Mutations in an antibody Fv directed at bacterial ribosomal protein bL27

The antibody covered a surface of bL27, a protein of the large ribosomal subunit, where short strands and glycine-rich loops present hydrophobic side chains among lysines and arginines. All structures and changes in binding described here were predicted by computation, and none was measured. Residues are numbered sequentially along each chain.

Target: MLLQLQIQLFASKKGAGSTRNGRDSHSKRLGAKLSDGQFAKAGAIIYRQRGTKIHPGFNVGRGGDDTLFAKMSGIIKFEKKHGRKKVSVYLQ

Starting design: VH: QVQLVQSGAEVKKPGASVKVSCKASGYTFTNSFMHWVRQAPGQGLEWMGTIYPDDGQTNYAQKFQGRVSMTRDTSTSTVYMELSSLRYEDTAVYYCARQGVTLDKRLDRFIMKGLDYWGQGTLVTVSS VL: QSVLTQPASVSGSPGQSITISCTGTSSDVRYLDSVSWYQQHPGKAPKLMIYEVSKRPSGVSSRFSGSKSGNTASLTISGLQAEDEADYYCFSYASSNSLVFGGGTKLTVL

The predicted pose of the binder on its target:
């Protein structure tokens, strides 16, 4: 598990900025909502996208608008296999 | 209204395979998980695995790994469970069960409900 | 967590309250955050009574409530009625990628 050290970096930088543009009341803001190594609660949105830039991996579901979400609580892992990006959630 | 309609009862010999179908209606097939659960006579419920119909991804209980295959056909809104190398102890009622998933836009998260709708069950009898 | 333990049976009289426990073996109590409870009458498919510990689906009587403390989830039935006589199962995560039912509890209404 390469990824546990990244929890600290994510917590300090990425979560706070995404809520500033709240005038658009729907899930139109794209990109990562949670990052590599972060804990996700079951149902939490991980990545918003149009199309499958990131593919669902282990314990990750895809909504009708290609939004990726955690099927279960656990630790997020972004990875690249066979030229494709994917995100998984592992129970720890 | 949500309905899950399963294929009819089956009688199989040891060593054979069985494939049970579950046709879904009344909701968006690709937006929910489908589980398979069995119950041997006089016994409790046993989770076998889950399929996500949108992408066909599966998770199987370890006990069934290597013997179970879950698939879906999105054009007919149908999931399938195939159990191979049947044994006498595989005699059971097999249920499909939907796990509802909804997006709560206010909380900006998906709400994963329990197994809120069940098929009528399919009796599979394994006998000589 | 690999096993959810329920008592084999519980009983109560009409009008009383009873509680059915569901205890996991894992020290990670988060596995029970998604616990759900099912009622099954003989010859029928199970019915969802509680999900996410304490949430009640539409159409389920408010006599049914759920709670969790540590690695134990509980289903409480108040105002016990004859039709509550059934088997009850908890269902939650056993480990990564795996779900499990508890062994089931037969409720008898005396």
């Amino acid at each position: 598990m390469l990824l546990q050290l990244q929890i600290q970096l994510f917590a300090s930088k990425k979560g706070a900025g995404s809520t500033r543009n709240g005038r658009d009341s729907h899930s139109k803001r794209l990109g990562a909502k949670l990052s590599d190594g972060q804990f996700a609660k079951a149902g939490a949105i991980i990545y918003r996208q149009r199309g499958t830039k990131i593919h669902p991996g282990f314990n990750v579901g895809r909504g009708g608008d290609d939004t990726l979400f955690a099927k279960m609580s656990g630790i997020i892992k972004f990875e690249k296999k066979h030229g494709r990006k994917k995100v998984s959630v592992y129970l720890q | 209204q949500v309905q899950l309609v399963q294929s009819g009862a089956e009688v199989k010999k040891p060593g054979a395979s069985v494939k049970v179908s579950c046709k879904a209606s009344g909701y968006t097939f690709t937006n929910s998980f489908m589980h398979w659960v069995r119950q041997a006579p006089g016994q409790g419920l046993e989770w076998m695995g889950t399929i996500y119909p949108d992408d066909g991804q599966t998770n199987y209980a370890q006990k069934f790994q290597g013997r179970v295959s879950m698939t879906r056909d999105t054009s007919t809104s149908t999931v399938y469970m195939e159990l191979s190398s049947l044994r006498y102890e595989d005699t059971a009622v097999y249920y499909c069960a939907r796990q509802g998933v909804t997006l709560d836009k206010r909380l900006d998260r998906f709400i994963m409900k329990g197994l809120d709708y069940w098929g009528q069950g399919t009796l599979v009898t394994v006998s000589s | 967590q690999s096993v959810l333990t329920q008592p084999a049976s519980v009983s109560g009289s009409p009008g009383q309250s009873i509680t059915i426990s569901c205890t996991g073996t894992s020290s990670d109590v988060r596995y029970l955050d998604s616990v759900s409870w099912y009622q099954q009458h003989p010859g029928k498919a199970p019915k969802l009574m509680i999900y996410e510990v304490s949430k009640r689906p539409s159409g389920v009587s408010s006599r049914f409530s759920g709670s969790k403390s540590g690695n134990t989830a509980s289903l409480t039935i108040s105002g016990l009625q004859a039709e509550d006589e059934a088997d009850y199962y908890c269902f939650s995560y056993a480990s990564s990628n795996s779900l499990v039912f508890g062994g089931g509890t037969k409720l008898t209404v005396l």

Trial 1. Heavy Asp54→Ala and heavy Phe110→Ile were applied to the starting design. Asp54 had formed a salt bridge with target Arg62, while Phe110 had lain against target Gly43, Ile45, Gly63, Thr67 and Phe69, with a backbone hydrogen bond to Gly43. Computed binding went down. No reliable pose emerged, and the lost charge, the lost ring or both could have been responsible.

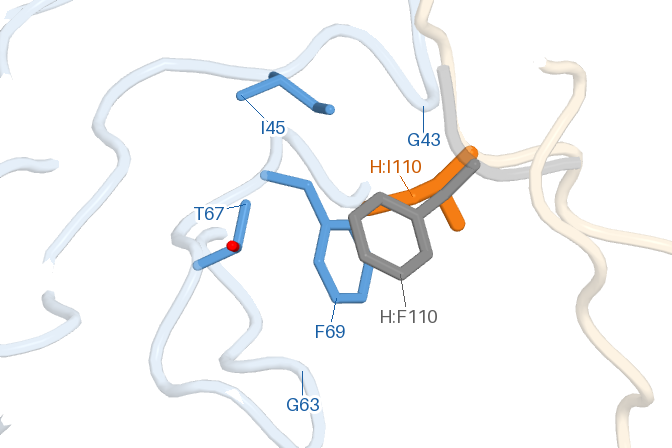
Heavy Phe110→Ile is overlaid on the earlier pose near target Gly43, Ile45, Gly63, Thr67 and Phe69, with the old side chain gray, the new one orange and the target blue. Only one of the repeated predictions is pictured each time, with dashes for its possible hydrogen bonds; some don't hold up in repeat predictions, and the text doesn't count them.

Trial 2. Heavy Asp108→Arg changed the salt-bridge partner of target Arg48, and light Ser96→Thr changed a residue resting on target Leu91. The predicted effect was negative. The pose was uncertain, so repulsion between the arginines is only a possible cause.

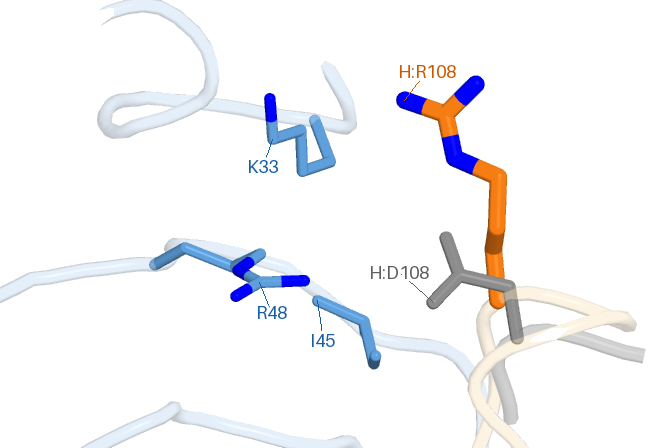
Heavy Asp108→Arg is shown with target Lys33, Ile45 and Arg48.

Trial 3. Light Tyr93→Val was combined with light Asn97→Ser. Tyr93 had contacted target Met72 and hydrogen-bonded to the backbone of target Lys71, and Asn97 had hydrogen-bonded to target Asn59. The pair was predicted to be harmless but no help, although the variant could not be placed with confidence.

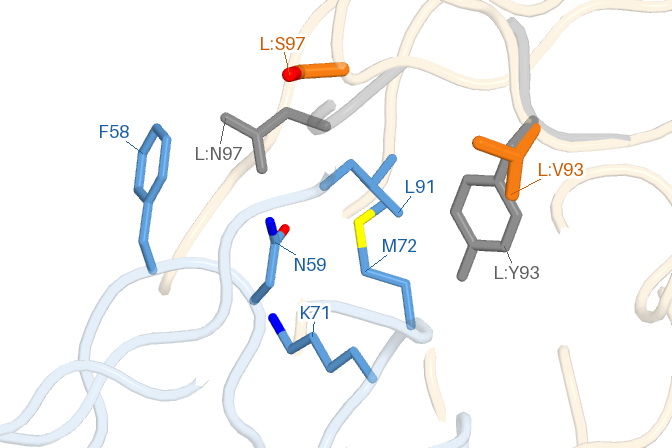
Light Asn97→Ser and Tyr93→Val are overlaid on the earlier pose near target Asn59, Lys71 and Met72.

Trial 4. Heavy Arg109→Tyr and heavy Phe110→Lys altered neighbors in CDR-H3. Arg109 had hydrogen-bonded to the backbone of target Ala42, and Phe110 had covered the patch around target Ile45 and Phe69. The variant was less likely to bind, by the model, and had no dependable pose. Lysine probably suits this largely nonpolar patch poorly, but its effect was not isolated.

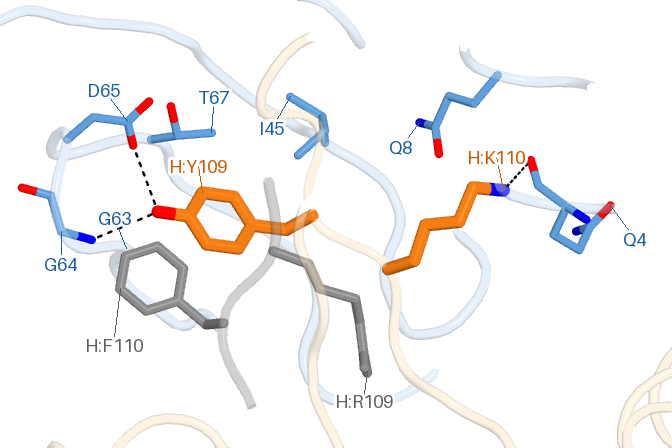
Heavy Arg109→Tyr and Phe110→Lys appear with target residues including Ile45, Gly63 and Thr67.

Trial 5. Heavy Gln57→Glu came with light Val35→Leu. Gln57 had grazed target Pro56 to Asn59 and Lys71, whereas Val35 had made no lasting contact. Computed binding stayed about level. Glu57 formed a salt bridge with target Arg84, to no evident benefit, and Leu35 remained off the target.

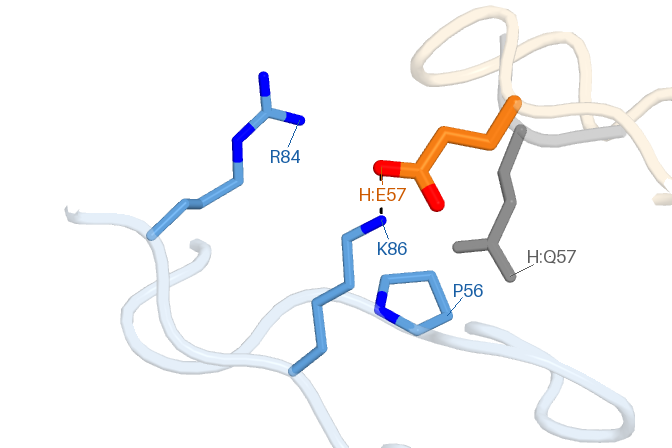
Heavy Gln57→Glu is shown with target Pro56, Arg84 and Lys86.

Trial 6. Light Ser95→Thr added a methyl group to a residue that had brushed target Met72 and Leu91. The predicted effect was neutral. Thr95 only skimmed Leu91, consistent with a peripheral position.

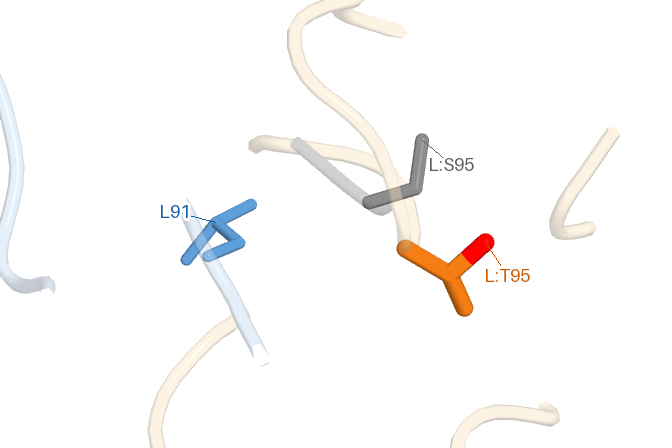
Light Ser95→Thr is shown beside target Leu91.

Trial 7. Light Asn97→Gly removed the side chain that had hydrogen-bonded to target Asn59. The modelled interface improved greatly, and this variant replaced the starting design as the best design so far. Gly97 hardly met the target, but the pose shifted. Heavy Gln57 gained hydrogen bonds to target Asn59 and Lys71, and heavy Asn59 bonded to target Asn59, while heavy Val101 left target Phe69 and light Ser96 left target Leu91. Glycine's small size or backbone freedom may have let the antibody settle differently. Serine here had brought no gain in trial 3, though it had come with another mutation.

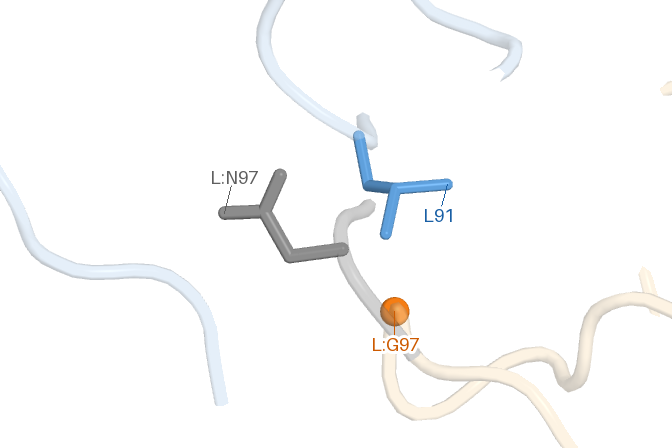
Light Asn97→Gly is shown near target Leu91.

Trial 8. Heavy Thr58→Tyr and light Tyr31→Leu were tested next. Thr58 had had no stable contact, but Tyr31 had lain against target Phe39, Ser73, Gly74 and Leu91 and hydrogen-bonded to the backbone of target Gln92. Together they were predicted to be harmful. Neither new residue engaged the target, and the pose moved, breaking the bonds from heavy Gln57 and Asn59 to target Asn59 and a salt bridge from light Glu52 to target Lys41. Loss of the tyrosine's broad contact is the likelier cause, though it was not tested alone.

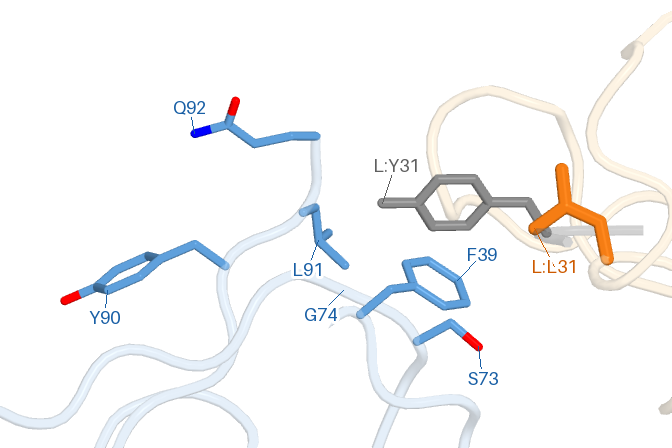
Light Tyr31→Leu is shown with target Phe39, Ser73, Gly74, Leu91 and Gln92.

Trial 9. Heavy Gly100→Glu was paired with light Ser34→Tyr. Gly100 had made no persistent contact, and Ser34 had just reached target Lys41, Ala42 and Ser73. Computed binding went up sharply, and both mutations were carried forward. Glu100 stayed clear of the target, while Tyr34 leaned on target Ala42 and hydrogen-bonded to its backbone. In the shifted pose, heavy Phe33 met target Phe69, heavy Tyr52 engaged target Gly61 and the Arg62 backbone, and heavy Arg109 no longer crowded the like charge of target Lys41. Heavy Gln57 lost its bond to target Asn59, and light Tyr31 left target Phe39. The longer reach of tyrosine plausibly helped, but Glu100 may have contributed indirectly.

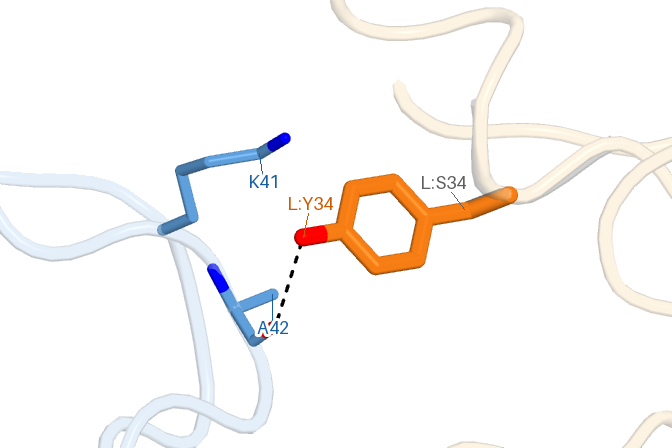
Light Ser34→Tyr is shown with target Lys41 and Ala42.

Trial 10. Heavy Gln57→Glu was tried with light Leu99→Arg. Gln57 had by now only grazed target Lys71, and Leu99 had made no regular contact. The predicted effect was positive, and the pair joined the best design so far. Glu57 formed a salt bridge with target Lys71, lay against target Phe58 and hydrogen-bonded to the backbone of target Asn59. Arg99 merely brushed target Lys71 and Met72. Since glutamate had brought no gain in trial 5, any benefit from it probably depended on the new pose or on Arg99.

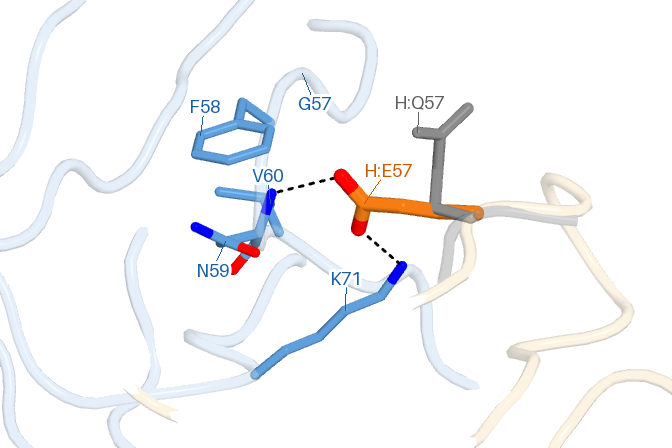
Heavy Gln57→Glu is shown with target Phe58, Asn59 and Lys71.

Trial 11. Light Tyr34→Arg replaced the ring that had rested on target Ala42 and hydrogen-bonded to its backbone. By the model, the variant was less likely to bind. Arg34 kept the hydrogen bond but lay against the positively charged target Lys41 instead. Although some contacts formed elsewhere, heavy Tyr52 and Asp54 lost their bonds to target Arg62. The lost ring packing, perhaps compounded by repulsion, may explain the decline.

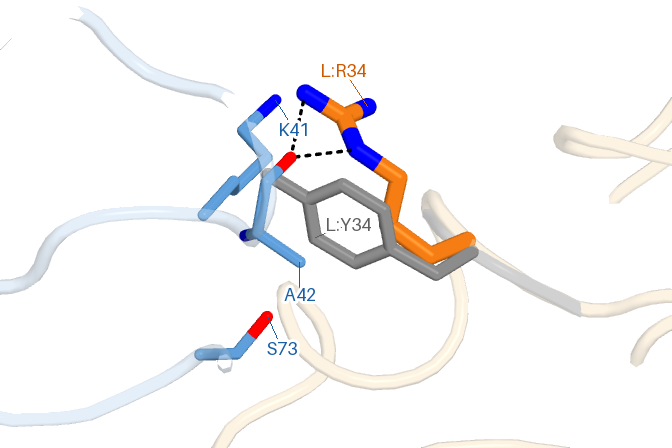
Light Tyr34→Arg is shown with target Lys41, Ala42 and Ser73.

Trial 12. Heavy Tyr52→Ser and heavy Leu103→Ala shortened two side chains. Tyr52 had contacted target Gly61, Phe69 and Lys71 and hydrogen-bonded to the backbone of target Arg62, while Leu103 had touched target Ile45. The modelled interface deteriorated severely, and no trustworthy pose remained. The small replacements presumably could not cover the same surface, but their separate effects are unknown.

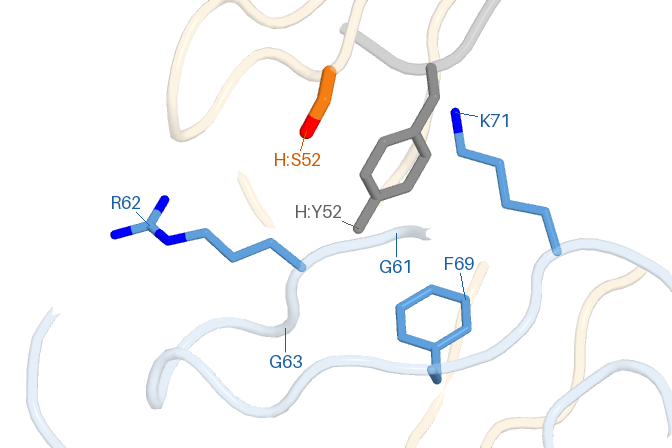
Heavy Tyr52→Ser is shown with target Gly61, Arg62, Gly63, Phe69 and Lys71.

Trial 13. Heavy Asn31→Leu changed a residue in faint contact with target Arg62, Gly63 and Gly64. Computed binding barely moved. Leu31 settled against the two glycines, which probably offered it little surface to bury.

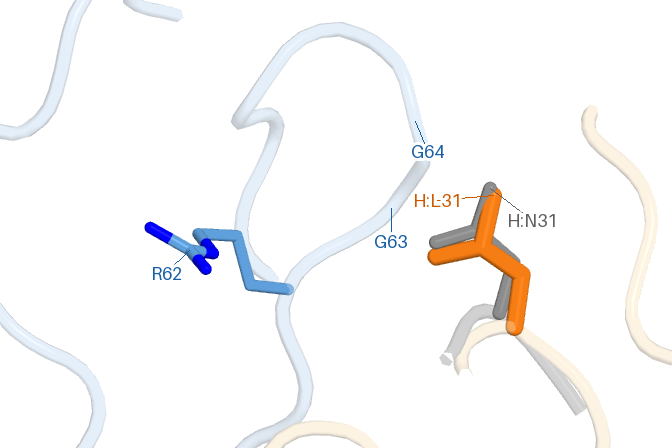
Heavy Asn31→Leu is shown with target Arg62, Gly63 and Gly64.

Trial 14. Heavy Asn59→Tyr enlarged a residue that had lightly touched target Asn59 and Met72. The mutation was predicted to be harmful. Tyr59 hydrogen-bonded to target Asn59 and pressed against target Lys71 and Met72, so its contacts do not explain the result.

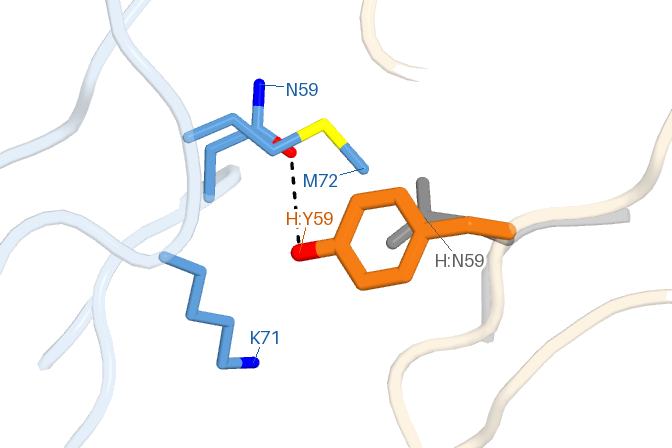
Heavy Asn59→Tyr is shown with target Asn59, Lys71 and Met72.

Trial 15. Heavy Asp108→Tyr removed the salt bridge with target Arg48. The variant was about as likely to bind, by the model, and was not adopted. Tyr108 lay against target Lys33 and Ile45, and this packing may have offset the lost charge pair.

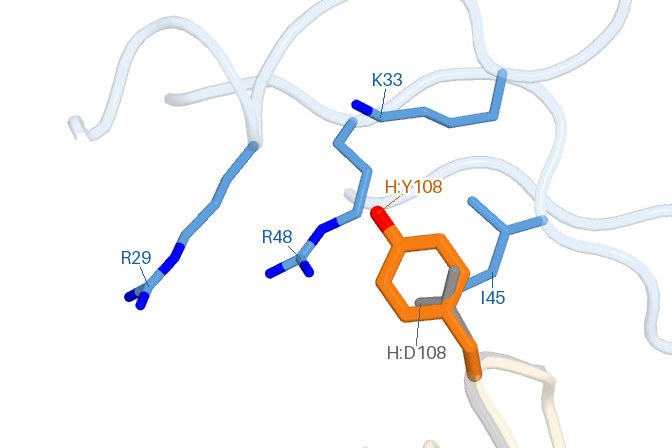
Heavy Asp108→Tyr is shown with target Arg29, Lys33, Ile45 and Arg48.

Trial 16. Light Arg30→Gly was combined with light Tyr34→Arg. Arg30 had rested on target Phe39, and Tyr34 had packed against and hydrogen-bonded to target Ala42. Computed binding went down. Gly30 made no lasting contact, and Arg34 again kept the backbone bond without packing on Ala42. As Tyr34→Arg alone had been unfavorable, the cost of losing Arg30 remains unclear.

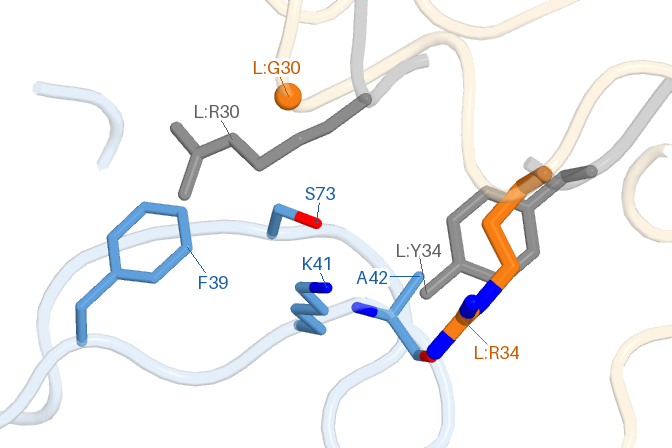
Light Tyr34→Arg and Arg30→Gly are shown with target Phe39, Lys41, Ala42 and Ser73.

The best design overall came from trial 10 and carried heavy Gln57→Glu and Gly100→Glu with light Ser34→Tyr, Asn97→Gly and Leu99→Arg. It was far more likely to bind than the starting design, by the model, and its interface was predicted with confidence.

Final design: VH: QVQLVQSGAEVKKPGASVKVSCKASGYTFTNSFMHWVRQAPGQGLEWMGTIYPDDGETNYAQKFQGRVSMTRDTSTSTVYMELSSLRYEDTAVYYCARQEVTLDKRLDRFIMKGLDYWGQGTLVTVSS VL: QSVLTQPASVSGSPGQSITISCTGTSSDVRYLDYVSWYQQHPGKAPKLMIYEVSKRPSGVSSRFSGSKSGNTASLTISGLQAEDEADYYCFSYASSGSRVFGGGTKLTVL

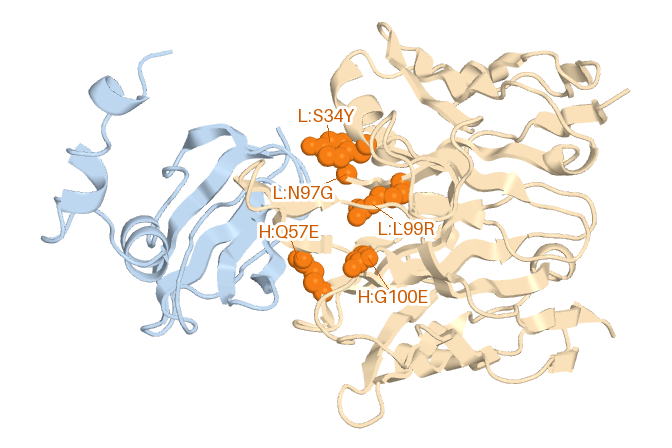
The final complex is shown with the target pale blue, the antibody pale orange and the mutated side chains as orange spheres.

The predictions favor large aromatic and hydrophobic side chains over target Gly43, Ile45, Gly61, Gly63 and Phe69, supplied here by heavy Phe33, Tyr52, Val101, Leu103 and Phe110. They favor acids facing the surrounding basic residues, with heavy Asp54 at target Arg62 and heavy Asp55 and Glu57 at target Lys71. Opposite target Arg48, heavy position 108 accepted either aspartate or tyrosine. On the light chain, they favor Tyr34 for packing and backbone hydrogen bonding at target Ala42, and glycine at position 97 to permit the preferred pose.

The single mutations argue against arginine at light 34 and tyrosine at heavy 59. Less directly, the paired mutations argue against arginine at heavy 108 and against giving up the rings of heavy Tyr52, heavy Phe110 or light Tyr31. Added contacts at the margins did not by themselves raise predicted binding.